Mutations in a minibinder against a Micromonospora helix-turn-helix protein

The target was a helix-turn-helix domain-containing protein from Micromonospora.

Target sequence: MPEIARRAGVGQATIYRHFPDRRALAEAVVTYQVDRLENVAATVDHPAAFRALLLEVLRTQVAMRSLVPLALKLEQGSRDRLQHRVIAALTGPLRRAQAGGHVRADLAPADLALLFAMVHGAAEAGVAAERSVDLLLDGVFCSPA

Starting binder sequence: SNDVSEKIFKTYSSNFEKIADLINKIEEAREKIAKKEGDEEELEKKIDKYYDLIFELLKEQDKVFDAMAEYLNS

The two are predicted to dock like this:
Amino acid sequence: MPEIARRAGVGQATIYRHFPDRRALAEAVVTYQVDRLENVAATVDHPAAFRALLLEVLRTQVAMRSLVPLALKLEQGSRDRLQHRVIAALTGPLRRAQAGGHVRADLAPADLALLFAMVHGAAEAGVAAERSVDLLLDGVFCSPA
Amino acid sequence: SNDVSEKIFKTYSSNFEKIADLINKIEEAREKIAKKEGDEEELEKKIDKYYDLIFELLKEQDKVFDAMAEYLNS
Repeated sequence: MPEIARRAGVGQATIYRHFPDRRALAEAVVTYQVDRLENVAATVDHPAAFRALLLEVLRTQVAMRSLVPLALKLEQGSRDRLQHRVIAALTGPLRRAQAGGHVRADLAPADLALLFAMVHGAAEAGVAAERSVDLLLDGVFCSPA
Repeated sequence: SNDVSEKIFKTYSSNFEKIADLINKIEEAREKIAKKEGDEEELEKKIDKYYDLIFELLKEQDKVFDAMAEYLNS
């Protein structure tokens, strides 16, 4: 339920006990974070902010690395749906950034999915996932001369 | 600045780790209740406490996302 934190001031313990197992609770927490990222992305209007927005989204993926396996261990379709929501939320800001000349015109939403996959792999391998985000973004936003 | 973004990341990364740990502790307590291991009333109280702590951390996460939005629009 995407309203888990909003209900905290009124009977939260009773509401939370409707989660029958670890997967259901973890999924609710992750889904709520995706809702919050969608809301943040919706506030970003200026084209120059897209790199910073993408950085924060990828960093949130790294930060949630302990929760995602609890939520989506047995349901790859659920992970794909949440990822598609995030990519959809980034599409408007991406298009505006491309129109403003801040992002290469050939970057597609599918390339964002590729970035998420690469960061996921780095996080799973236990290497410095933060560094992988920095390197990837340096490459994506490297301007032609 | 990059310093603001790094502070945001440190804060919510730590909180997500705590939430994951609490979710696992709830599962462990539920498993003990199902196996009739230990005092069921005490285990139920622990589960309630773990939910309360998760909620407190989620409220902190809301503040982090508010700071993220402010940073991105500054």

All structures and outcomes here were computed, so statements about binding are predictions that no experiment has checked.

1. D66Y, in the binder's second helix, ranked far worse than the parent (the best design so far, here the starting sequence). D66 had formed a salt bridge with target R36, whereas tyrosine only grazed that arginine. Losing the charge pair probably explained the drop, and the mutation was discarded.

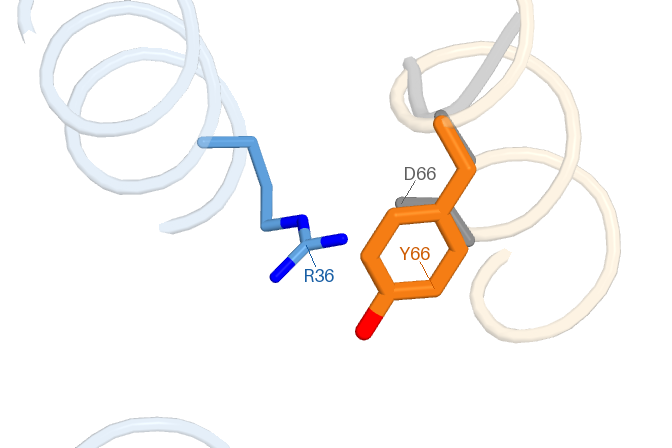
D66Y beside target R36, with the old side chain in gray, the new one in orange and target residues in blue. These views use one predicted model apiece and draw its polar contacts as dashes; the text goes by what most predictions agree on, which may be fewer bonds.

2. E6I, R30I and D62Q together were predicted to diminish binding sharply and were rejected. Binder D62 had hydrogen-bonded to target Y32 and paired with R36; glutamine kept only a hydrogen bond to R36. In the first helix, I30 traded a hydrogen bond to the target's F19 backbone for packing against Y16, while position 6 stayed marginal. Another lost charge pair with R36 was a plausible cause, though not an isolated one.

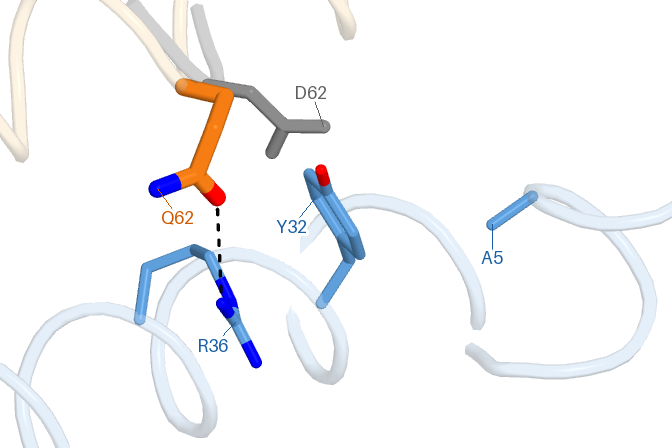
D62Q with target A5, Y32 and R36.

3. Y51F, F55D and F65Y left predicted affinity about the same, so the parent stayed. Binder F51 retained the packing against target R17 and L25 and added Y16, while D55 moved from Y16 to A13. Y65 kept the phenylalanine's place among target Q33, R36, L37 and V40 and added a hydrogen bond to Q33. The extra polar contact brought no net gain in this combination.

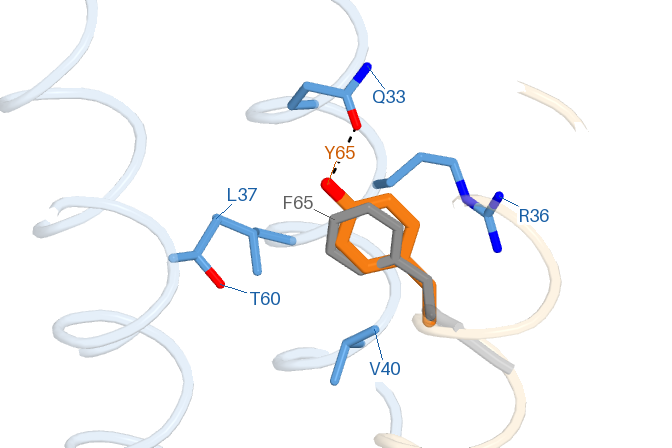
F65Y with target Q33, R36, L37, V40 and T60.

4. With Y12R, K59Y and A69L, the design ranked level with the parent and was not kept. Binder Y12 had packed against target R59, T60 and A63 and made hydrogen bonds to E56 and T60; arginine held on to T60 alone. L69 extended from target V40 to T43, but binder N73 lost its hydrogen bond there, and Y59 made no lasting contact. Either Y12's contacts were dispensable or the changes offset one another.

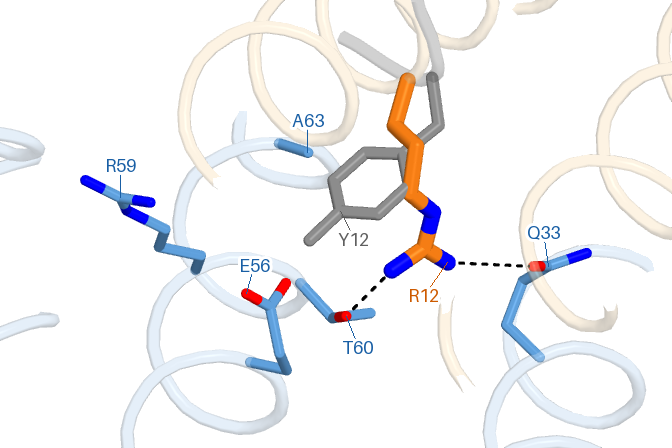
Y12R with target Q33, E56, R59, T60 and A63.

5. I47E made no appreciable difference to predicted binding and was set aside. The isoleucine, in the binder's second helix, had only brushed target R17. Glutamate formed no stable contact, so placing an acid near an arginine had not been enough to create a salt bridge.

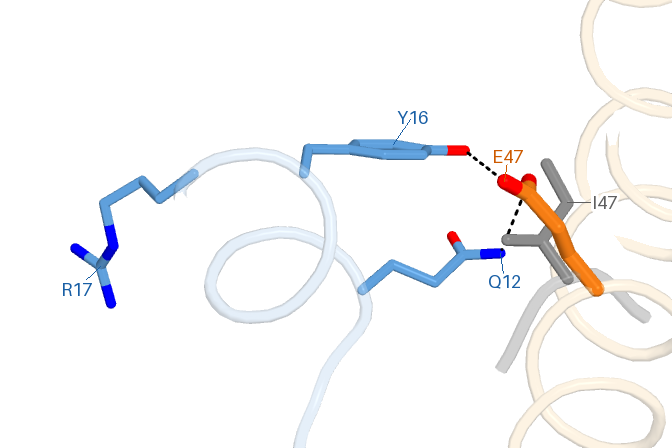
I47E with target Q12, Y16 and R17.

6. The combination of F16R, F65Y and M68Q was expected to be a much weaker binder and was dropped. No reliable bound structure emerged. In the parent, binder F16 had sat against target Q33, A63, M64 and L67, and M68 against V40 and E56. Since F65Y had been tolerated in trial 3, suspicion fell on the other mutations, especially the charged arginine facing a largely hydrophobic patch.

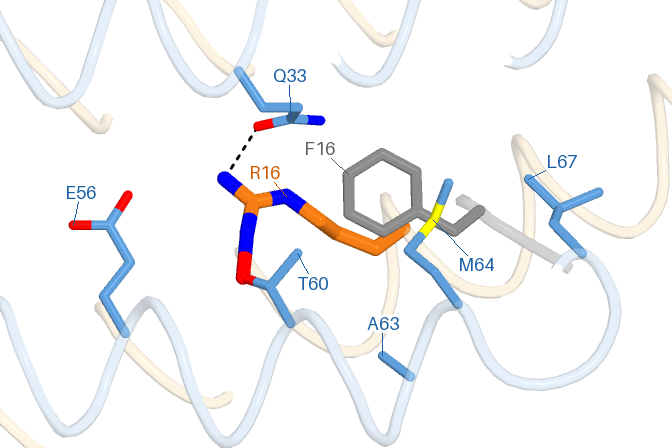
F16R with target Q33, E56, T60, A63, M64 and L67.

7. E6D, E17D and Q61N ranked better, and this design became the parent. Each shortened a side chain by a methylene while keeping its functional group. Binder D6 formed a salt bridge with target R59, which E6 had scarcely reached, and binder S5 gained a backbone hydrogen bond to the same arginine. D17 preserved the hydrogen bond to target S66, and N61 gave up a faint contact with Q33. Better engagement of R59 was the likeliest explanation, but no mutation was tested alone.

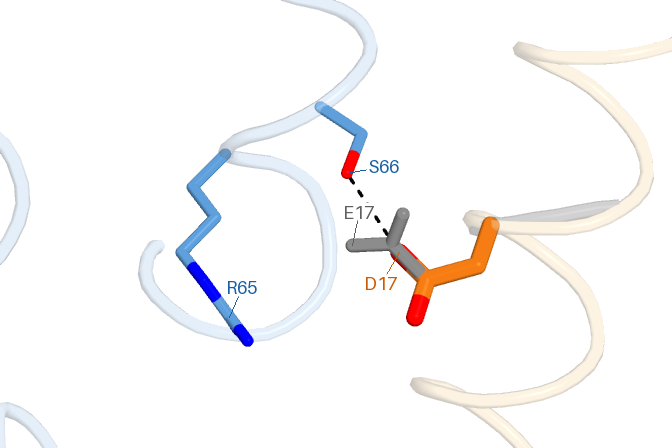
E17D with target R65 and S66.

8. D3P, T11S and F65Y were computed to be roughly neutral against the new parent and were not carried forward. Binder P3 lightly touched target E56, and position 11 remained out of contact. Y65 again hydrogen-bonded to target Q33, while binder M68 and A69 lost their packing on V40. Position 65 appeared to accept either aromatic ring, with no clear benefit from the hydroxyl.

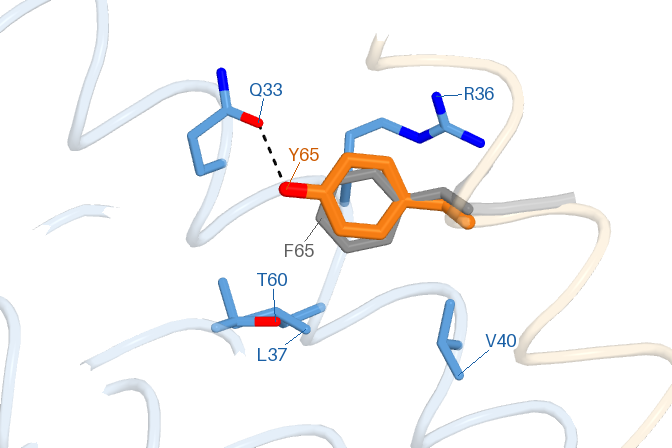
F65Y with target Q33, R36, L37, V40 and T60.

9. Predicted affinity was far lower with Y51H, I54Y and D62V, which were rejected. The complex could not be modelled with confidence, leaving only the old contacts as evidence. Binder Y51 had packed against target F19 and L25, and I54 had skimmed L25. Valine could reproduce neither D62's hydrogen bond to target Y32 nor its salt bridge with R36, although the other mutations may also have contributed.

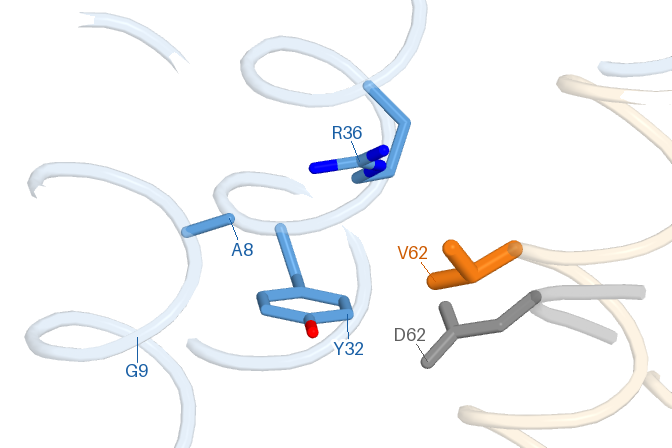
D62V with target A8, G9, Y32 and R36.

10. S5D, N24G and Y71F ranked worse, leaving the parent in place. Binder S5 had hydrogen-bonded to target E56 and R59, and aspartate engaged neither, perhaps because E56 repelled it. G24 lost the asparagine's hydrogen bond to target R22, and glycine also tends to destabilize helices. Position 71 remained peripheral, so the changes in the first helix were the more likely causes.

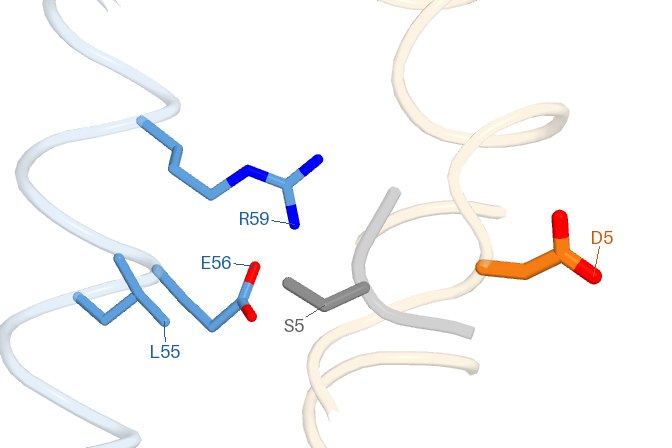
S5D with target L55, E56 and R59.

11. Introducing S13E, F16K and E56Q was computed to be highly unfavorable, and none was retained. No dependable binding arrangement was found. Binder E56 had made no steady contact, but S13 and F16 had both packed against target A63. Putting charges on this nonpolar surface probably carried a heavy desolvation cost. The result echoed F16R, again without isolating position 16.

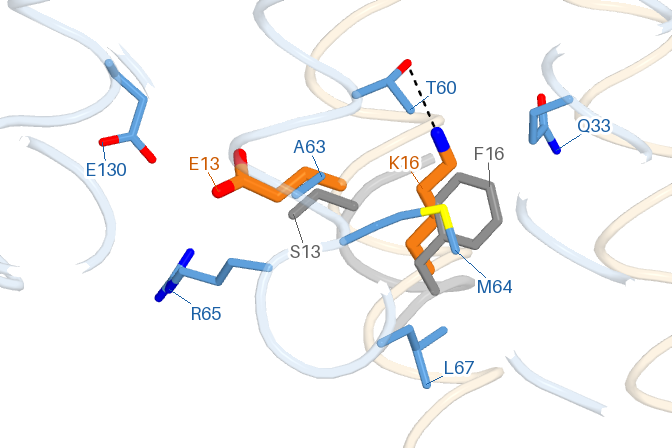
F16K and S13E with target Q33, T60, A63, M64, R65, L67 and E130.

12. D48E, F55L and D62T ranked far below the parent and were discarded. Binder position 48 made no steady contact in either form, and L55 packed against target A8 and I15 instead of I4. T62 kept the hydrogen bond to target Y32 but lost R36. Every replacement of D62 had removed its charge and accompanied a large drop, suggesting that the carboxylate mattered, although other mutations were always present.

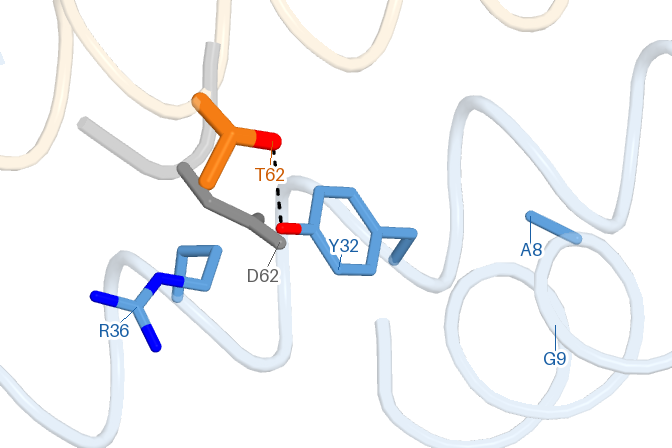
D62T with target A8, G9, Y32 and R36.

13. D52L, M68K and L72F were predicted to weaken binding greatly, so the parent was unchanged. Binder K68 gained a salt bridge with target E56 but lost the methionine's packing on V40, and binder S5 lost its hydrogen bond to E56. F72 still lay against target V44, A52 and L53 and reached V40, but lacked L72's backbone hydrogen bond to H46. Position 52 of the binder stayed out of contact. The new charge pair may have been poor compensation for disturbing a fitted hydrophobic patch.

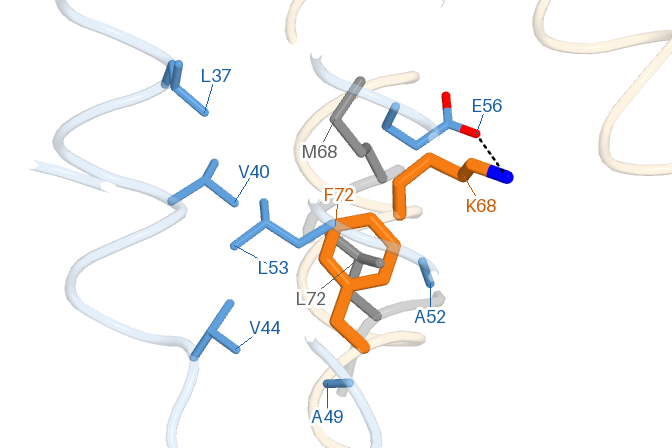
L72F and M68K with target L37, V40, V44, A49, A52, L53 and E56.

14. On its own, D66F gave a far lower predicted affinity and was rejected. The salt bridge with target R36 disappeared, and phenylalanine found no replacement contact. Farther away, binder S5 lost its hydrogen bond to target E56 and its backbone bond to R59. Together with D66Y, this indicated that an aromatic ring could not stand in for the acid.

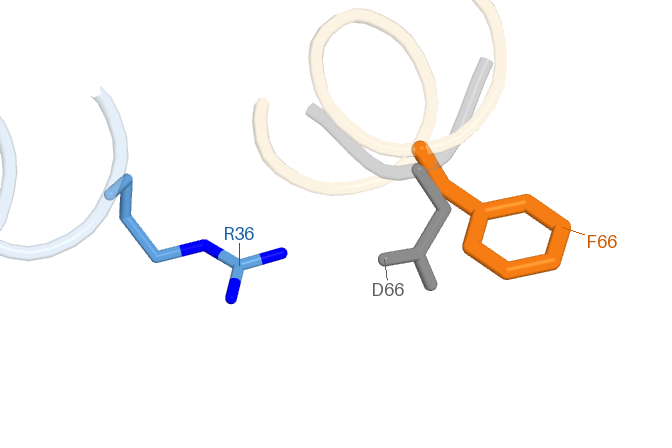
D66F beside target R36.

15. E27W ranked about the same as the parent and was not adopted. Binder E27 had packed against target R22 and hydrogen-bonded to its backbone. Tryptophan gave up that bond and spread across target F19, D21, R22 and L25. The broader packing may simply have balanced the lost polar contact.

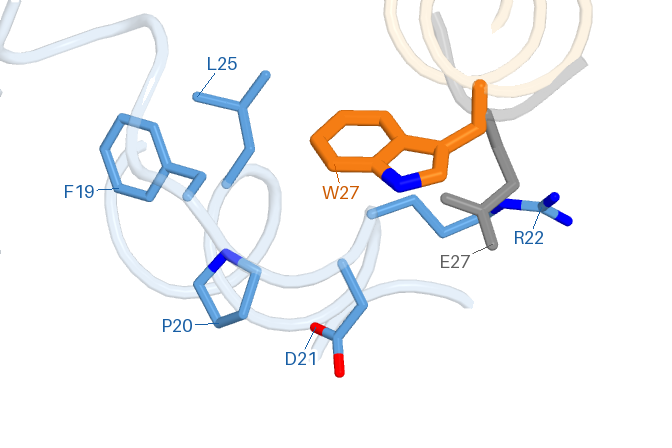
E27W with target F19, P20, D21, R22 and L25.

16. Predicted binding was essentially unchanged by F9Y, and the parent kept its phenylalanine. Binder F9 had rested against target R59, V62, A63 and E130. Tyrosine gained a hydrogen bond to E130 but lost the packing on V62. As at position 65, adding a hydroxyl to a well-placed ring offered no computed advantage.

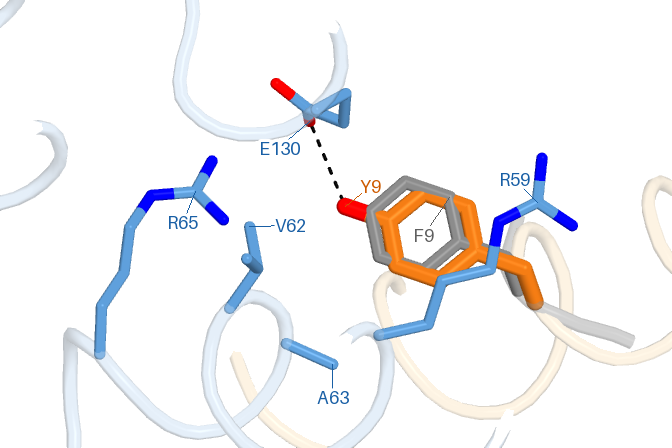
F9Y with target R59, V62, A63, R65 and E130.

17. Y12L was predicted to boost binding and was carried forward as the new parent. By this stage, binder Y12 packed against target T60 and A63 without its original hydrogen bonds, and leucine touched those residues only lightly. The contacts did not explain the gain. Leucine's higher helix propensity or smaller size may have helped, and the tolerance of Y12R in trial 4 also suggested that the ring was unnecessary.

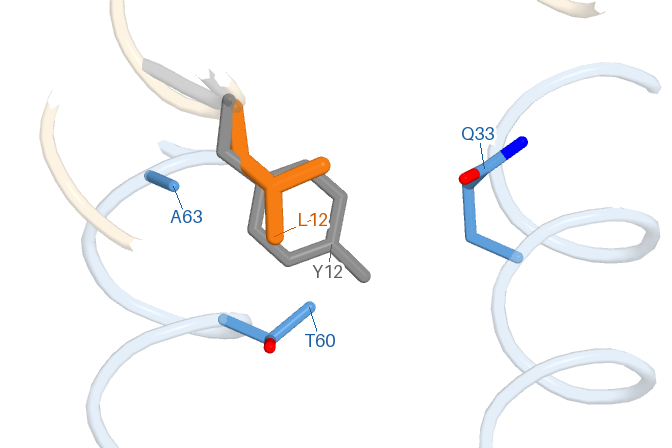
Y12L with target Q33, T60 and A63.

18. Y51A neither raised nor lowered predicted affinity appreciably and was not kept. Binder Y51 had packed against target L25, while alanine contacted Y16 instead. That so large a truncation was tolerated suggested the ring contributed little, in keeping with the neutral combination containing Y51F.

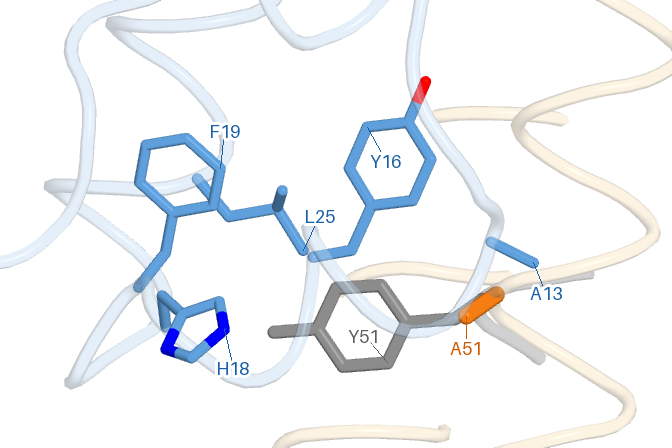
Y51A with target A13, Y16, H18, F19 and L25.

The best design overall came from trial 17 and carried E6D, Y12L, E17D and Q61N. It ranked far better than the starting design, and its interface was predicted with confidence.

Final binder sequence: SNDVSDKIFKTLSSNFDKIADLINKIEEAREKIAKKEGDEEELEKKIDKYYDLIFELLKENDKVFDAMAEYLNS

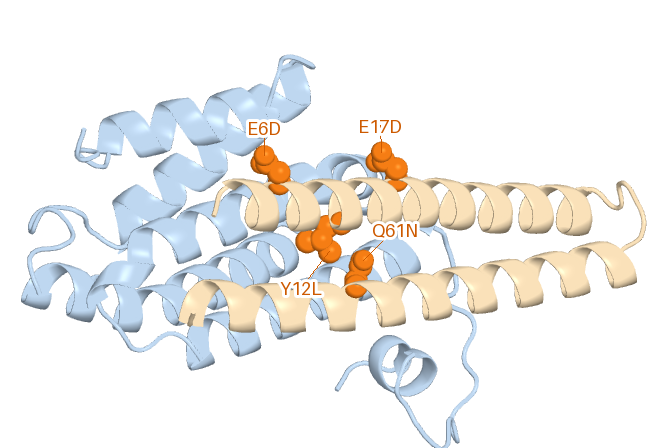
The final complex, with the target in pale blue, the binder in pale orange and side chains that differ from the start as orange spheres.

The predictions favored a hydrophobic face spanning both binder helices. In the first, F9 covered target V62 and A63, F16 met M64 and L67, and I23 met L25, A26 and L70. In the second, F65, M68 and L72 followed the target surface from L37 and V40 to A52 and L53. Positions 9 and 65 accepted phenylalanine or tyrosine, and leucine was preferred to tyrosine at 12. Designs with charges at 13 or 16, or polar residues at 68, ranked far worse, though always with several mutations present.

Around that face, the predictions favored short acids near the target's arginines: binder D6 by R59, and D62 and D66 by R36. The evidence was most direct for D66, where aromatic replacements should be avoided, and circumstantial for D6 and D62. The R36 salt bridges were not steady in the final model, so their role remained an inference. Binder S5 and N24 also appeared worth keeping for their hydrogen bonds to target E56, R59 and R22. Positions 27, 47 and 51 tolerated very different side chains, and an added hydrogen bond or broader packing did not by itself raise predicted affinity.